# Reading a minibinder interface on a Stenotrophomonas DUF4189 protein

The target is a DUF4189 domain-containing protein from Stenotrophomonas, and the sequence used here may be just one domain of it.

Target sequence: MRKLVVLALLSALVSCGGSGPKVWRVVAKQGDFHFVEIDERFAGNADVIGRAVADVCKEKRFCFVGVWSSKDRTPSALPMSDDAVATQLASYRQNTSTGLQKLMLKCGRFAGQDESTCFSD

Its binding site combines a face of β-strands, several loops and the edge of a helix. The binder is a helical miniprotein of 65 residues.

Starting binder sequence: MVEELKKRVEELIEEFPKSWGRTMSQMKAILFKLEEIIEENKGDKELVEKAEKLYDELMEFILEN

A model of the two together, with the target as the first chain:
Amino acid sequence: MRKLVVLALLSALVSCGGSGPKVWRVVAKQGDFHFVEIDERFAGNADVIGRAVADVCKEKRFCFVGVWSSKDRTPSALPMSDDAVATQLASYRQNTSTGLQKLMLKCGRFAGQDESTCFSD
Amino acid sequence: MVEELKKRVEELIEEFPKSWGRTMSQMKAILFKLEEIIEENKGDKELVEKAEKLYDELMEFILEN
């Protein structure tokens, strides 16, 4: 009897992907900085990255997010290793008191990228 | 303690145009360290005031760049 209930829960894979987006997760937090991992299938997708940072920073005044692909090692602390700096896909900062919302993507990794708003190593 | 961090911040700002990712990572780490200093040293008003001033200056730089 209890096994049938468990099977129904398992068949609804929504719980395995969480209640929200299945493709990103917060790996660690240090102060206002969030270390976010995104599934490698979406690592070149600026729209998915934008949704990820917006979700992580929802209802927060100050919020910083770094984004990494699941194929790379997402850091859990600042300062980051040279490898973590080199593999970072995106950097986001938000201050709702001033209206600041700025998403920057790593230069040279996204199609149609605005070179004035990307970041380097 | 705070004087050393201030000197380090000044060095990172000079390096910033050459290496955004590396310098921003280190400046954010200093921001967190300043929060710890403020929280752990509340009884030392002079130290806290210096740490808070540097924190505000560094946060402004990080947000603007």
């Amino acid at each position: 009897m209890r096994k049938l209930v468990v099977l129904a829960l398992l068949s609804a894979l929504v719980s395995c992907g969480g209640s929200g987006p299945k493709v990103w997760r917060v790996v660690a937090k240090q102060g206002d900085f969030h270390f976010v991992e995104i599934d490698e299938r979406f690592a070149g997708n600026a729209d998915v990255i934008g949704r990820a940072v917006a979700d992580v920073c929802k209802e927060k005044r100050f919020c910083f997010v770094g984004v990494w692909s699941s194929k790379d090692r997402t850091p859990s602390a600042l300062p980051m290793s040279d490898d973590a700096v080199a593999t970072q896909l995106a950097s986001y900062r938000q201050n709702t008191s001033t209206g600041l919302q700025k998403l920057m993507l790593k230069c040279g990794r996204f199609a149609g990228q605005d070179e004035s708003t990307c970041f380097s190593d | 303690m705070v004087e050393e961090l201030k000197k380090r911040v000044e060095e990172l700002i000079e390096e910033f145009p050459k290496s955004w990712g590396r310098t921003m990572s280190q400046m954010k780490a200093i921001l967190f360290k300043l929060e710890e200093i403020i929280e752990e040293n509340k009884g030392d008003k002079e130290l806290v005031e210096k740490a808070e001033k540097l924190y505000d200056e560094l946060m402004e730089f990080i947000l603007e760049n």

The target's strands present Phe33, Phe62, Phe64, Arg93 and Leu100, while its loops supply Gly31 and Asp32, Leu78 to Met80, and Phe119 to Asp121. The binder meets them mainly with its second and third helices. All structures and effects on binding described here are computed predictions, and none has been measured. Each candidate is built from, and compared with, the best design so far, called the working design.

## The outer parts of the interface

The first candidate carries Asn65Ser at the binder's C-terminus, where asparagine makes a backbone hydrogen bond with the target's Arg93. The change is predicted to be neutral and is not kept. Serine makes the same bond, as one might expect when the main chain does the work.

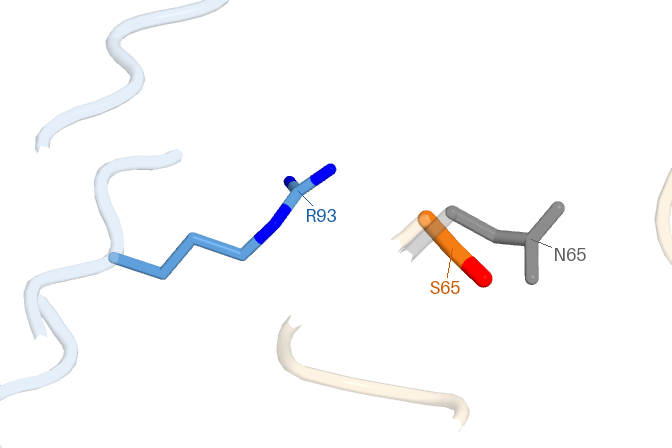
Asn65Ser beside the target's Arg93, with the old side chain in gray, the new one in orange and target residues in blue. In every panel, a dashed line is a polar contact in that particular model; only those that persist from model to model count as bonds in the text.

Ile62Trp alters a residue of the third helix that rests against the target's Phe64 and hydrogen-bonds to Arg93 through the backbone. The predicted effect is strongly negative, so isoleucine stays. No reliable binding arrangement emerges, perhaps because the large indole ring cannot fit against the strands.

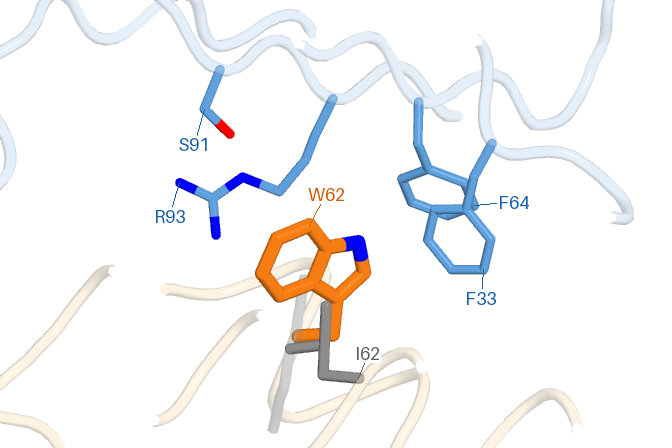
Ile62Trp with the target's Phe33, Phe64, Ser91 and Arg93.

In the first helix, Lys18Gly removes a side chain that only grazes the target's Asp121. This is expected to make little difference and is set aside. Glycine has no lasting contact with the target, which suggests that the lysine contributes little despite the nearby acid.

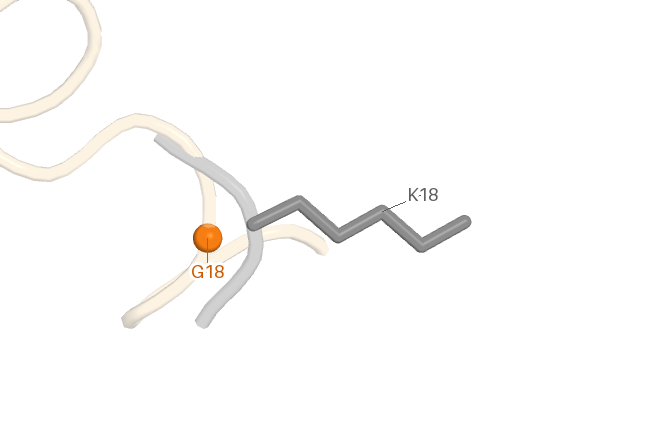
Lys18Gly, with no target residue near enough to be drawn.

## The second helix against the strands

The binder's Lys28 lies against the target's Phe33, Phe64 and Leu78, and the next candidate makes it Lys28Leu. The change is predicted to be beneficial and enters the working design. Leucine keeps both phenylalanines and gives up Leu78, while the binder's Phe32 gains Phe33 and Leu78, and its Trp20 reaches Arg93. The likely reason is that leucine covers this hydrophobic patch without bringing a charge into it.

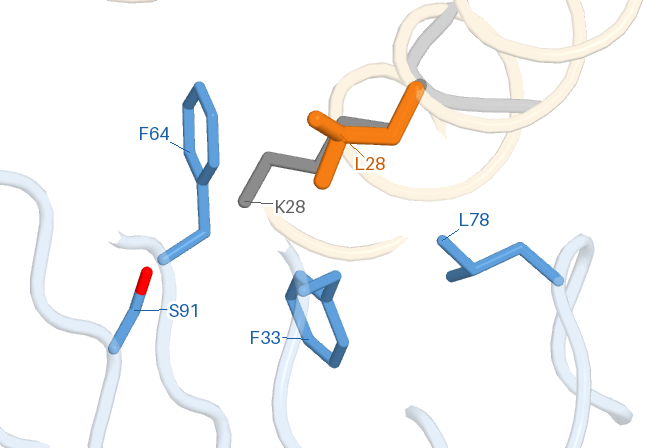
Lys28Leu with the target's Phe33, Phe64, Leu78 and Ser91.

One helical turn earlier, Met24Lys replaces a methionine that just brushes the target's Arg93. The predicted effect is positive, and the change is carried forward. The lysine sits near Arg93, a pairing of like charges that would normally be unfavorable. The binder's Leu63 gains a backbone hydrogen bond to that arginine, while its Asn65 and Trp20 lose their contacts with it. These shifts do not clearly explain the gain.

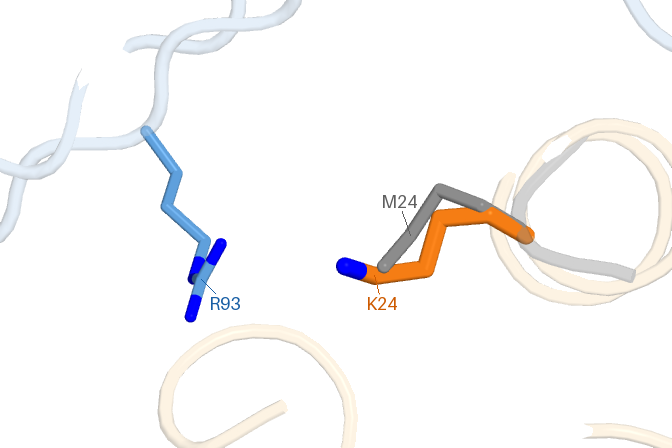
Met24Lys next to the target's Arg93.

## The ends of the second helix and the helix before it

Ser19Asn, Gly21Pro and Glu35Met arrive together. The binder's Ser19 grazes the target's Asp121, Gly21 shares a backbone hydrogen bond with Ser120, and Glu35 lies near the similarly charged Asp32. The combination is expected to hurt badly and is dropped. The binder can no longer be placed with confidence. Proline has no backbone NH to donate, making it a plausible cause, but the three changes cannot be separated.

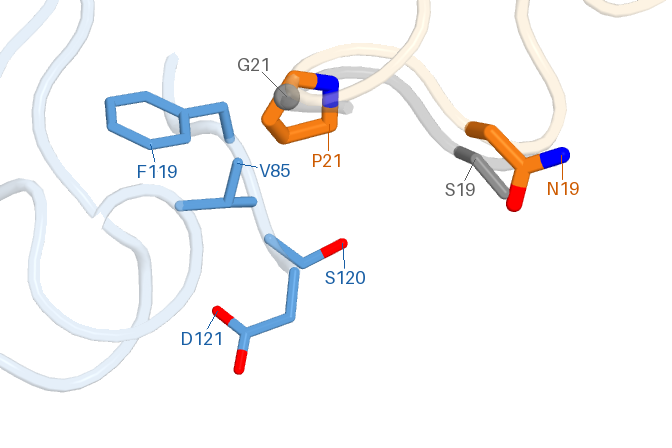
Gly21Pro and Ser19Asn with the target's Val85, Phe119, Ser120 and Asp121.

Arg8Lys falls in the first helix, where the arginine makes no consistent contact with the target. It is predicted to be neutral, and the working design is unchanged. Lysine also stays clear of the target and preserves the charge, so the interface presumably feels little difference.

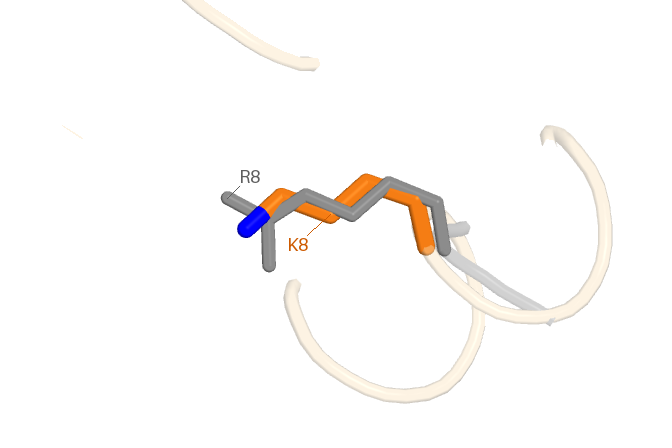
Arg8Lys, with no target residue within drawing distance.

## The Leu78 to Met80 loop and the aromatic face

Another candidate combines Ser25Gly, Ala29Glu and Leu63Ile. The binder's Ser25 touches the target's Met80 and hydrogen-bonds to its backbone, and Ala29 sits against Leu78 and Pro79. Leu63 contacts the target's Phe62, Phe64, Asn95 and Leu100, with a backbone hydrogen bond to Arg93. The set is predicted to be severely deleterious and is discarded. It yields no dependable model of the complex. Losing a hydroxyl, putting a charge against a nonpolar loop and reshaping the leucine could each contribute.

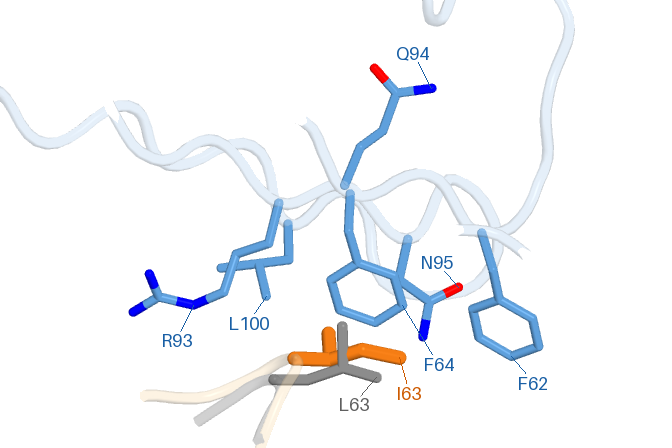
Leu63Ile, from the three-change candidate, with the target's Phe62, Phe64, Arg93, Asn95 and Leu100.

Leu63Ile then appears alone, altering the same leucine among the target's Phe62, Phe64, Asn95 and Leu100. The predicted effect is negative, and leucine is retained. Isoleucine holds Phe64, Leu100 and the bond to Arg93 but loses Phe62 and Asn95, probably because it branches closer to the backbone and fills the space differently. The loss is smaller than in the previous candidate, implying that the changes at 25 or 29 add harm there.

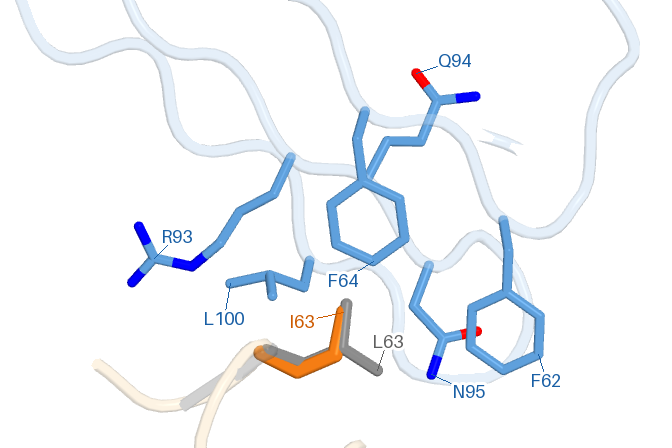
Leu63Ile alone, with the target's Phe62, Phe64, Arg93, Asn95 and Leu100.

Phe32Ile exchanges a binder ring that spans the target's Gln30, Gly31, Asp32, Phe33 and Leu78. The change is expected neither to help nor to hurt, and is not adopted. Isoleucine touches only Gln30, but the binder's Leu28 picks up Leu78, which may partly compensate. Fewer contacts need not mean weaker predicted binding.

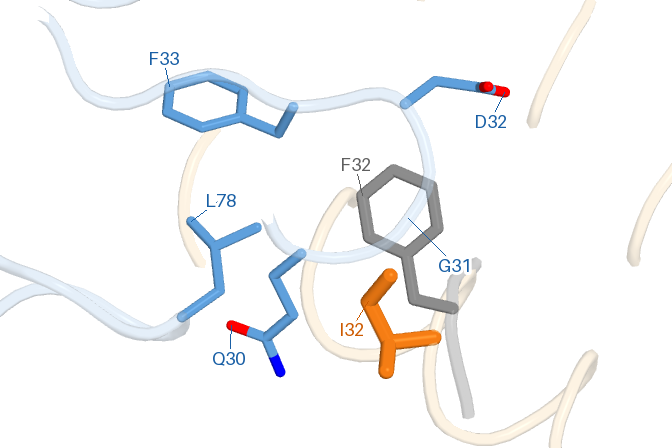
Phe32Ile with the target's Gln30, Gly31, Asp32, Phe33 and Leu78.

Ser25Glu changes the serine that lies against the target's Met80 and bonds to its backbone. It is expected to hurt greatly, so serine remains. Glutamate still forms a hydrogen bond to that backbone and adds contact with Pro79, so lost contacts do not account for the result. A longer, charged side chain may be costly to bury against this largely nonpolar loop.

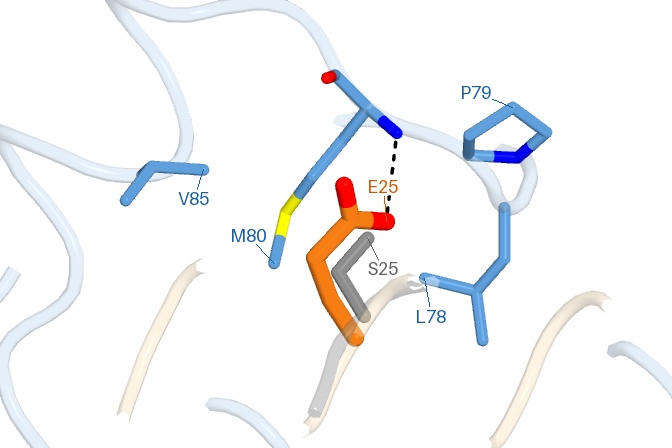
Ser25Glu with the target's Leu78, Pro79, Met80 and Val85.

In the third helix, Met59Glu replaces a side chain that leans on the target's Phe62 and Phe64. This is predicted to be highly deleterious and is rejected. Glutamate makes only glancing contact with Phe62, and the binder's Leu63 loses Asn95. A carboxylate is probably a poor substitute for a flexible, nonpolar chain against these rings.

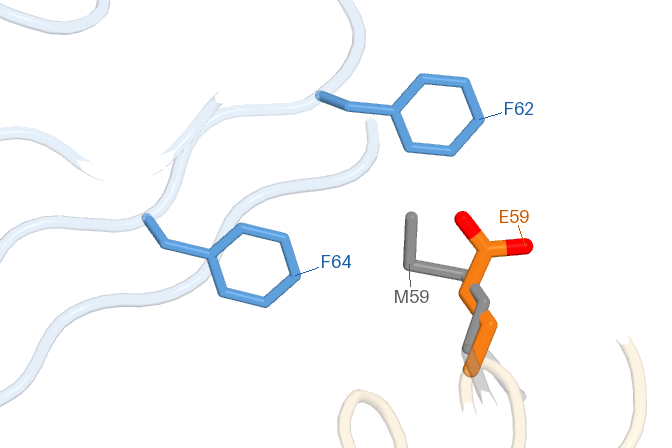
Met59Glu with the target's Phe62 and Phe64.

## The loops flanking the second helix

Phe32Trp returns to the binder ring that covers the target's Gln30 to Phe33 and Leu78. The predicted effect is negative, and the change is left behind. Tryptophan touches only Gln30 and Gly31, while the binder's Leu28 takes up Leu78. Since isoleucine sheds contacts here without a predicted penalty, the trouble more likely lies in accommodating the bulky indole.

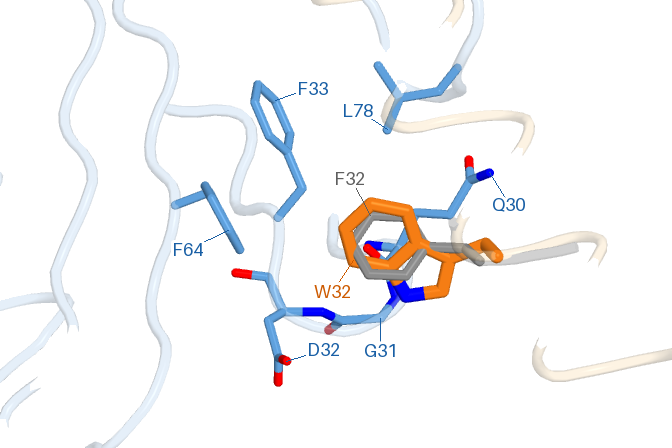
Phe32Trp with the target's Gln30 to Phe33, Phe64 and Leu78.

The next candidate joins Phe16Leu, Gly21Ala and Phe32Tyr. The binder's Phe16 has no stable target contact, Gly21 bonds to the backbone of the target's Ser120, and Phe32 covers Gln30 to Phe33 and Leu78. Together they are predicted to be beneficial, and all three enter the working design.

Leu16 remains away from the target. Ala21 keeps the backbone bond and adds contact with Phe119 and Asp121. Tyr32 touches Gln30, Gly31 and Leu78 and hydrogen-bonds to the backbone of the target's Asp32. The binder's unchanged Arg22 now forms a salt bridge with Asp82 and rests against Val85. A closer fit at both ends of the helix is a reasonable explanation, though no single change can take the credit.

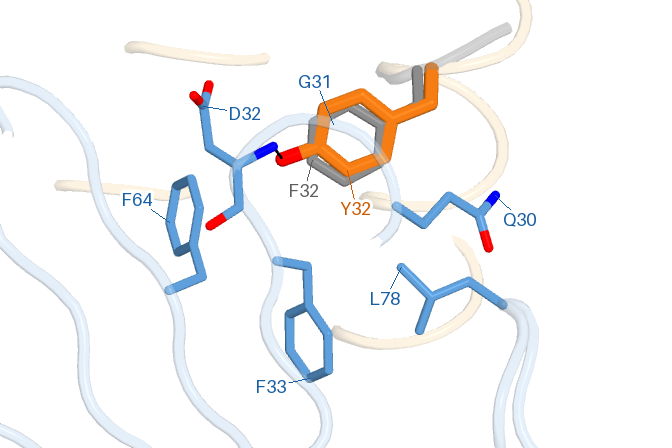
Phe32Tyr with the target's Gln30 to Phe33, Phe64 and Leu78.

Lys24Met, Leu28Tyr and Tyr32Phe run along one face of the helix. The binder's Lys24 is near the target's Arg93, Leu28 contacts Phe33 and Phe64, and Tyr32 touches Gln30, Gly31 and Leu78 while bonding to Asp32. The trio is expected to hurt and is not kept. Met24 skims Arg93, Tyr28 adds Leu78, and Phe32 gains Phe33 but loses the hydrogen bond. The backbone bond to Arg93 passes from the binder's Leu63 to Asn65. Undoing the earlier gain at 24, losing the hydroxyl at 32 or crowding position 28 could each be responsible.

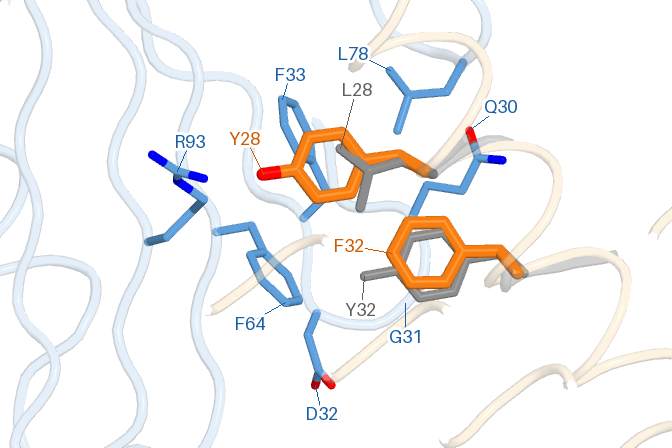
Tyr32Phe and Leu28Tyr with the target's Gln30 to Phe33, Phe64, Leu78 and Arg93.

## The rim of the site

Ser19Lys sits in the binder loop before the second helix, where serine scarcely reaches the target's Asp121. The predicted effect is negligible, and serine stays. Lysine brushes Ser120 and Asp121 without forming a salt bridge, so its charge probably remains mostly in solvent.

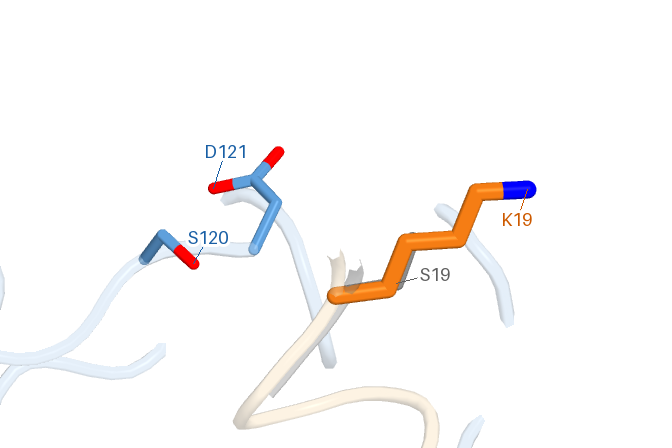
Ser19Lys with the target's Ser120 and Asp121.

Lys24Arg exchanges the basic residue lying near the target's Arg93. It is predicted to be neutral and is not taken forward. The like charges remain close, and the binder's Tyr32 gains packing contact with the target's Asp32. Either long, positive side chain seems to serve here.

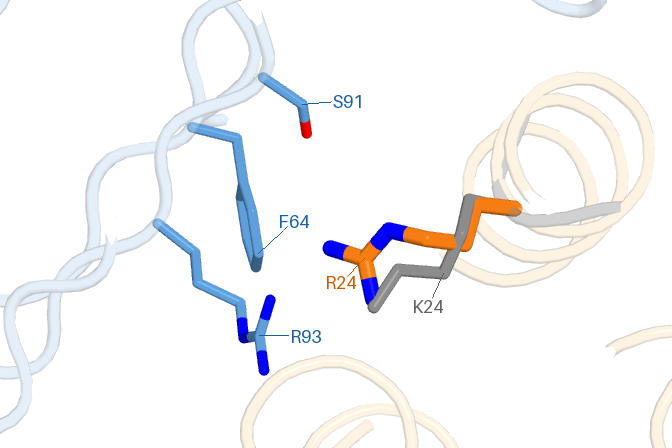
Lys24Arg with the target's Phe64, Ser91 and Arg93.

Gln26Glu alters a second-helix residue in light contact with the target's Pro79. It is expected to have no real effect, so glutamine is retained. Glutamate makes the same faint contact. Unlike its neighbor at 25, this position is probably exposed enough to tolerate a charge.

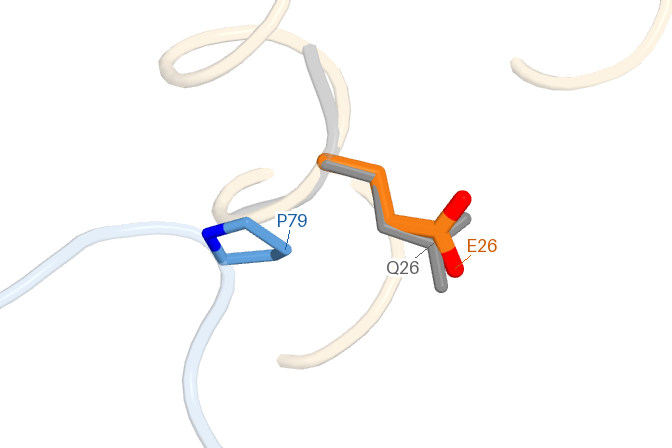
Gln26Glu beside the target's Pro79.

## The second helix between Arg93 and Met80

Lys24Ala, Ser25Ala and Ala29Lys change the binder residues that respectively lie near the target's Arg93, bond to Met80, and sit against Leu78 and Pro79. The predicted effect is sharply negative, and the candidate is dropped. No trustworthy bound structure is obtained. Removing the serine hydroxyl and placing a long, charged chain at 29 may unseat the helix from the loop, although the loss of Lys24 could matter too.

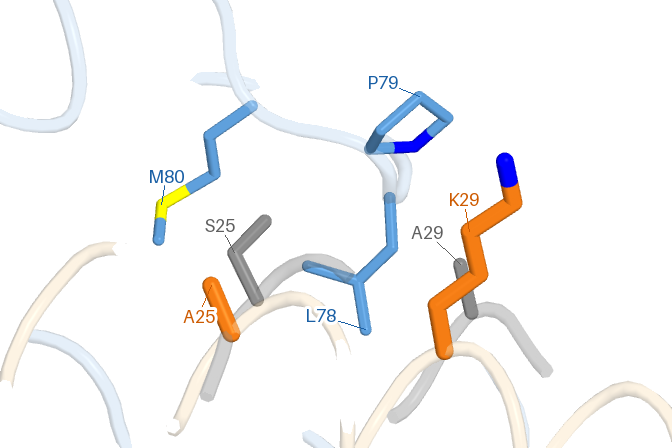
Ser25Ala and Ala29Lys with the target's Leu78, Pro79 and Met80.

## The resulting design

The best design overall carries Phe16Leu, Gly21Ala, Met24Lys, Lys28Leu and Phe32Tyr. It is predicted to be a large improvement on the starting binder, and its interface is modelled with confidence.

Final binder sequence: MVEELKKRVEELIEELPKSWARTKSQMLAILYKLEEIIEENKGDKELVEKAEKLYDELMEFILEN

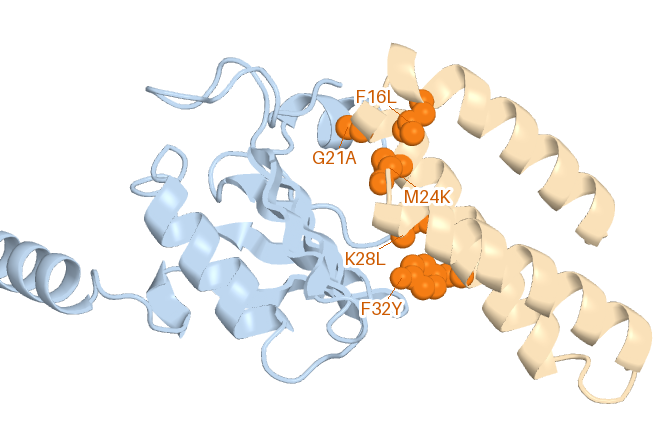
The whole final complex, with the target in pale blue, the binder in pale orange and side chains that differ from the start as orange spheres.

## What this target wants from a binder

The predictions favor nonpolar side chains of moderate size over the target's Phe33, Phe62 and Phe64: leucine at binder positions 28 and 63, methionine at 59 and isoleucine at 62. Shape matters as well as hydrophobicity, since even isoleucine at 63 is expected to hurt.

Against the target's Leu78 to Met80 loop, they favor keeping the binder's small Ser25, with its hydrogen bond, and Ala29, although 29 is only ever changed alongside other positions. The binder's Trp20, never varied, lies against Ser91, Met104 and Phe119 and shares a backbone bond with Asp121. Alanine at 21 and tyrosine at 32 are favored as part of a group, in which the binder's Arg22 also pairs with the target's Asp82. Position 24 does well with lysine or arginine, for reasons the contacts leave unclear.

Binder positions 8, 18, 19, 26 and 65 tolerate the single substitutions tried. The predictions argue against glutamate at 25 or 59 and tryptophan at 32 or 62, and, less certainly, against proline at 21 or a charge at 29.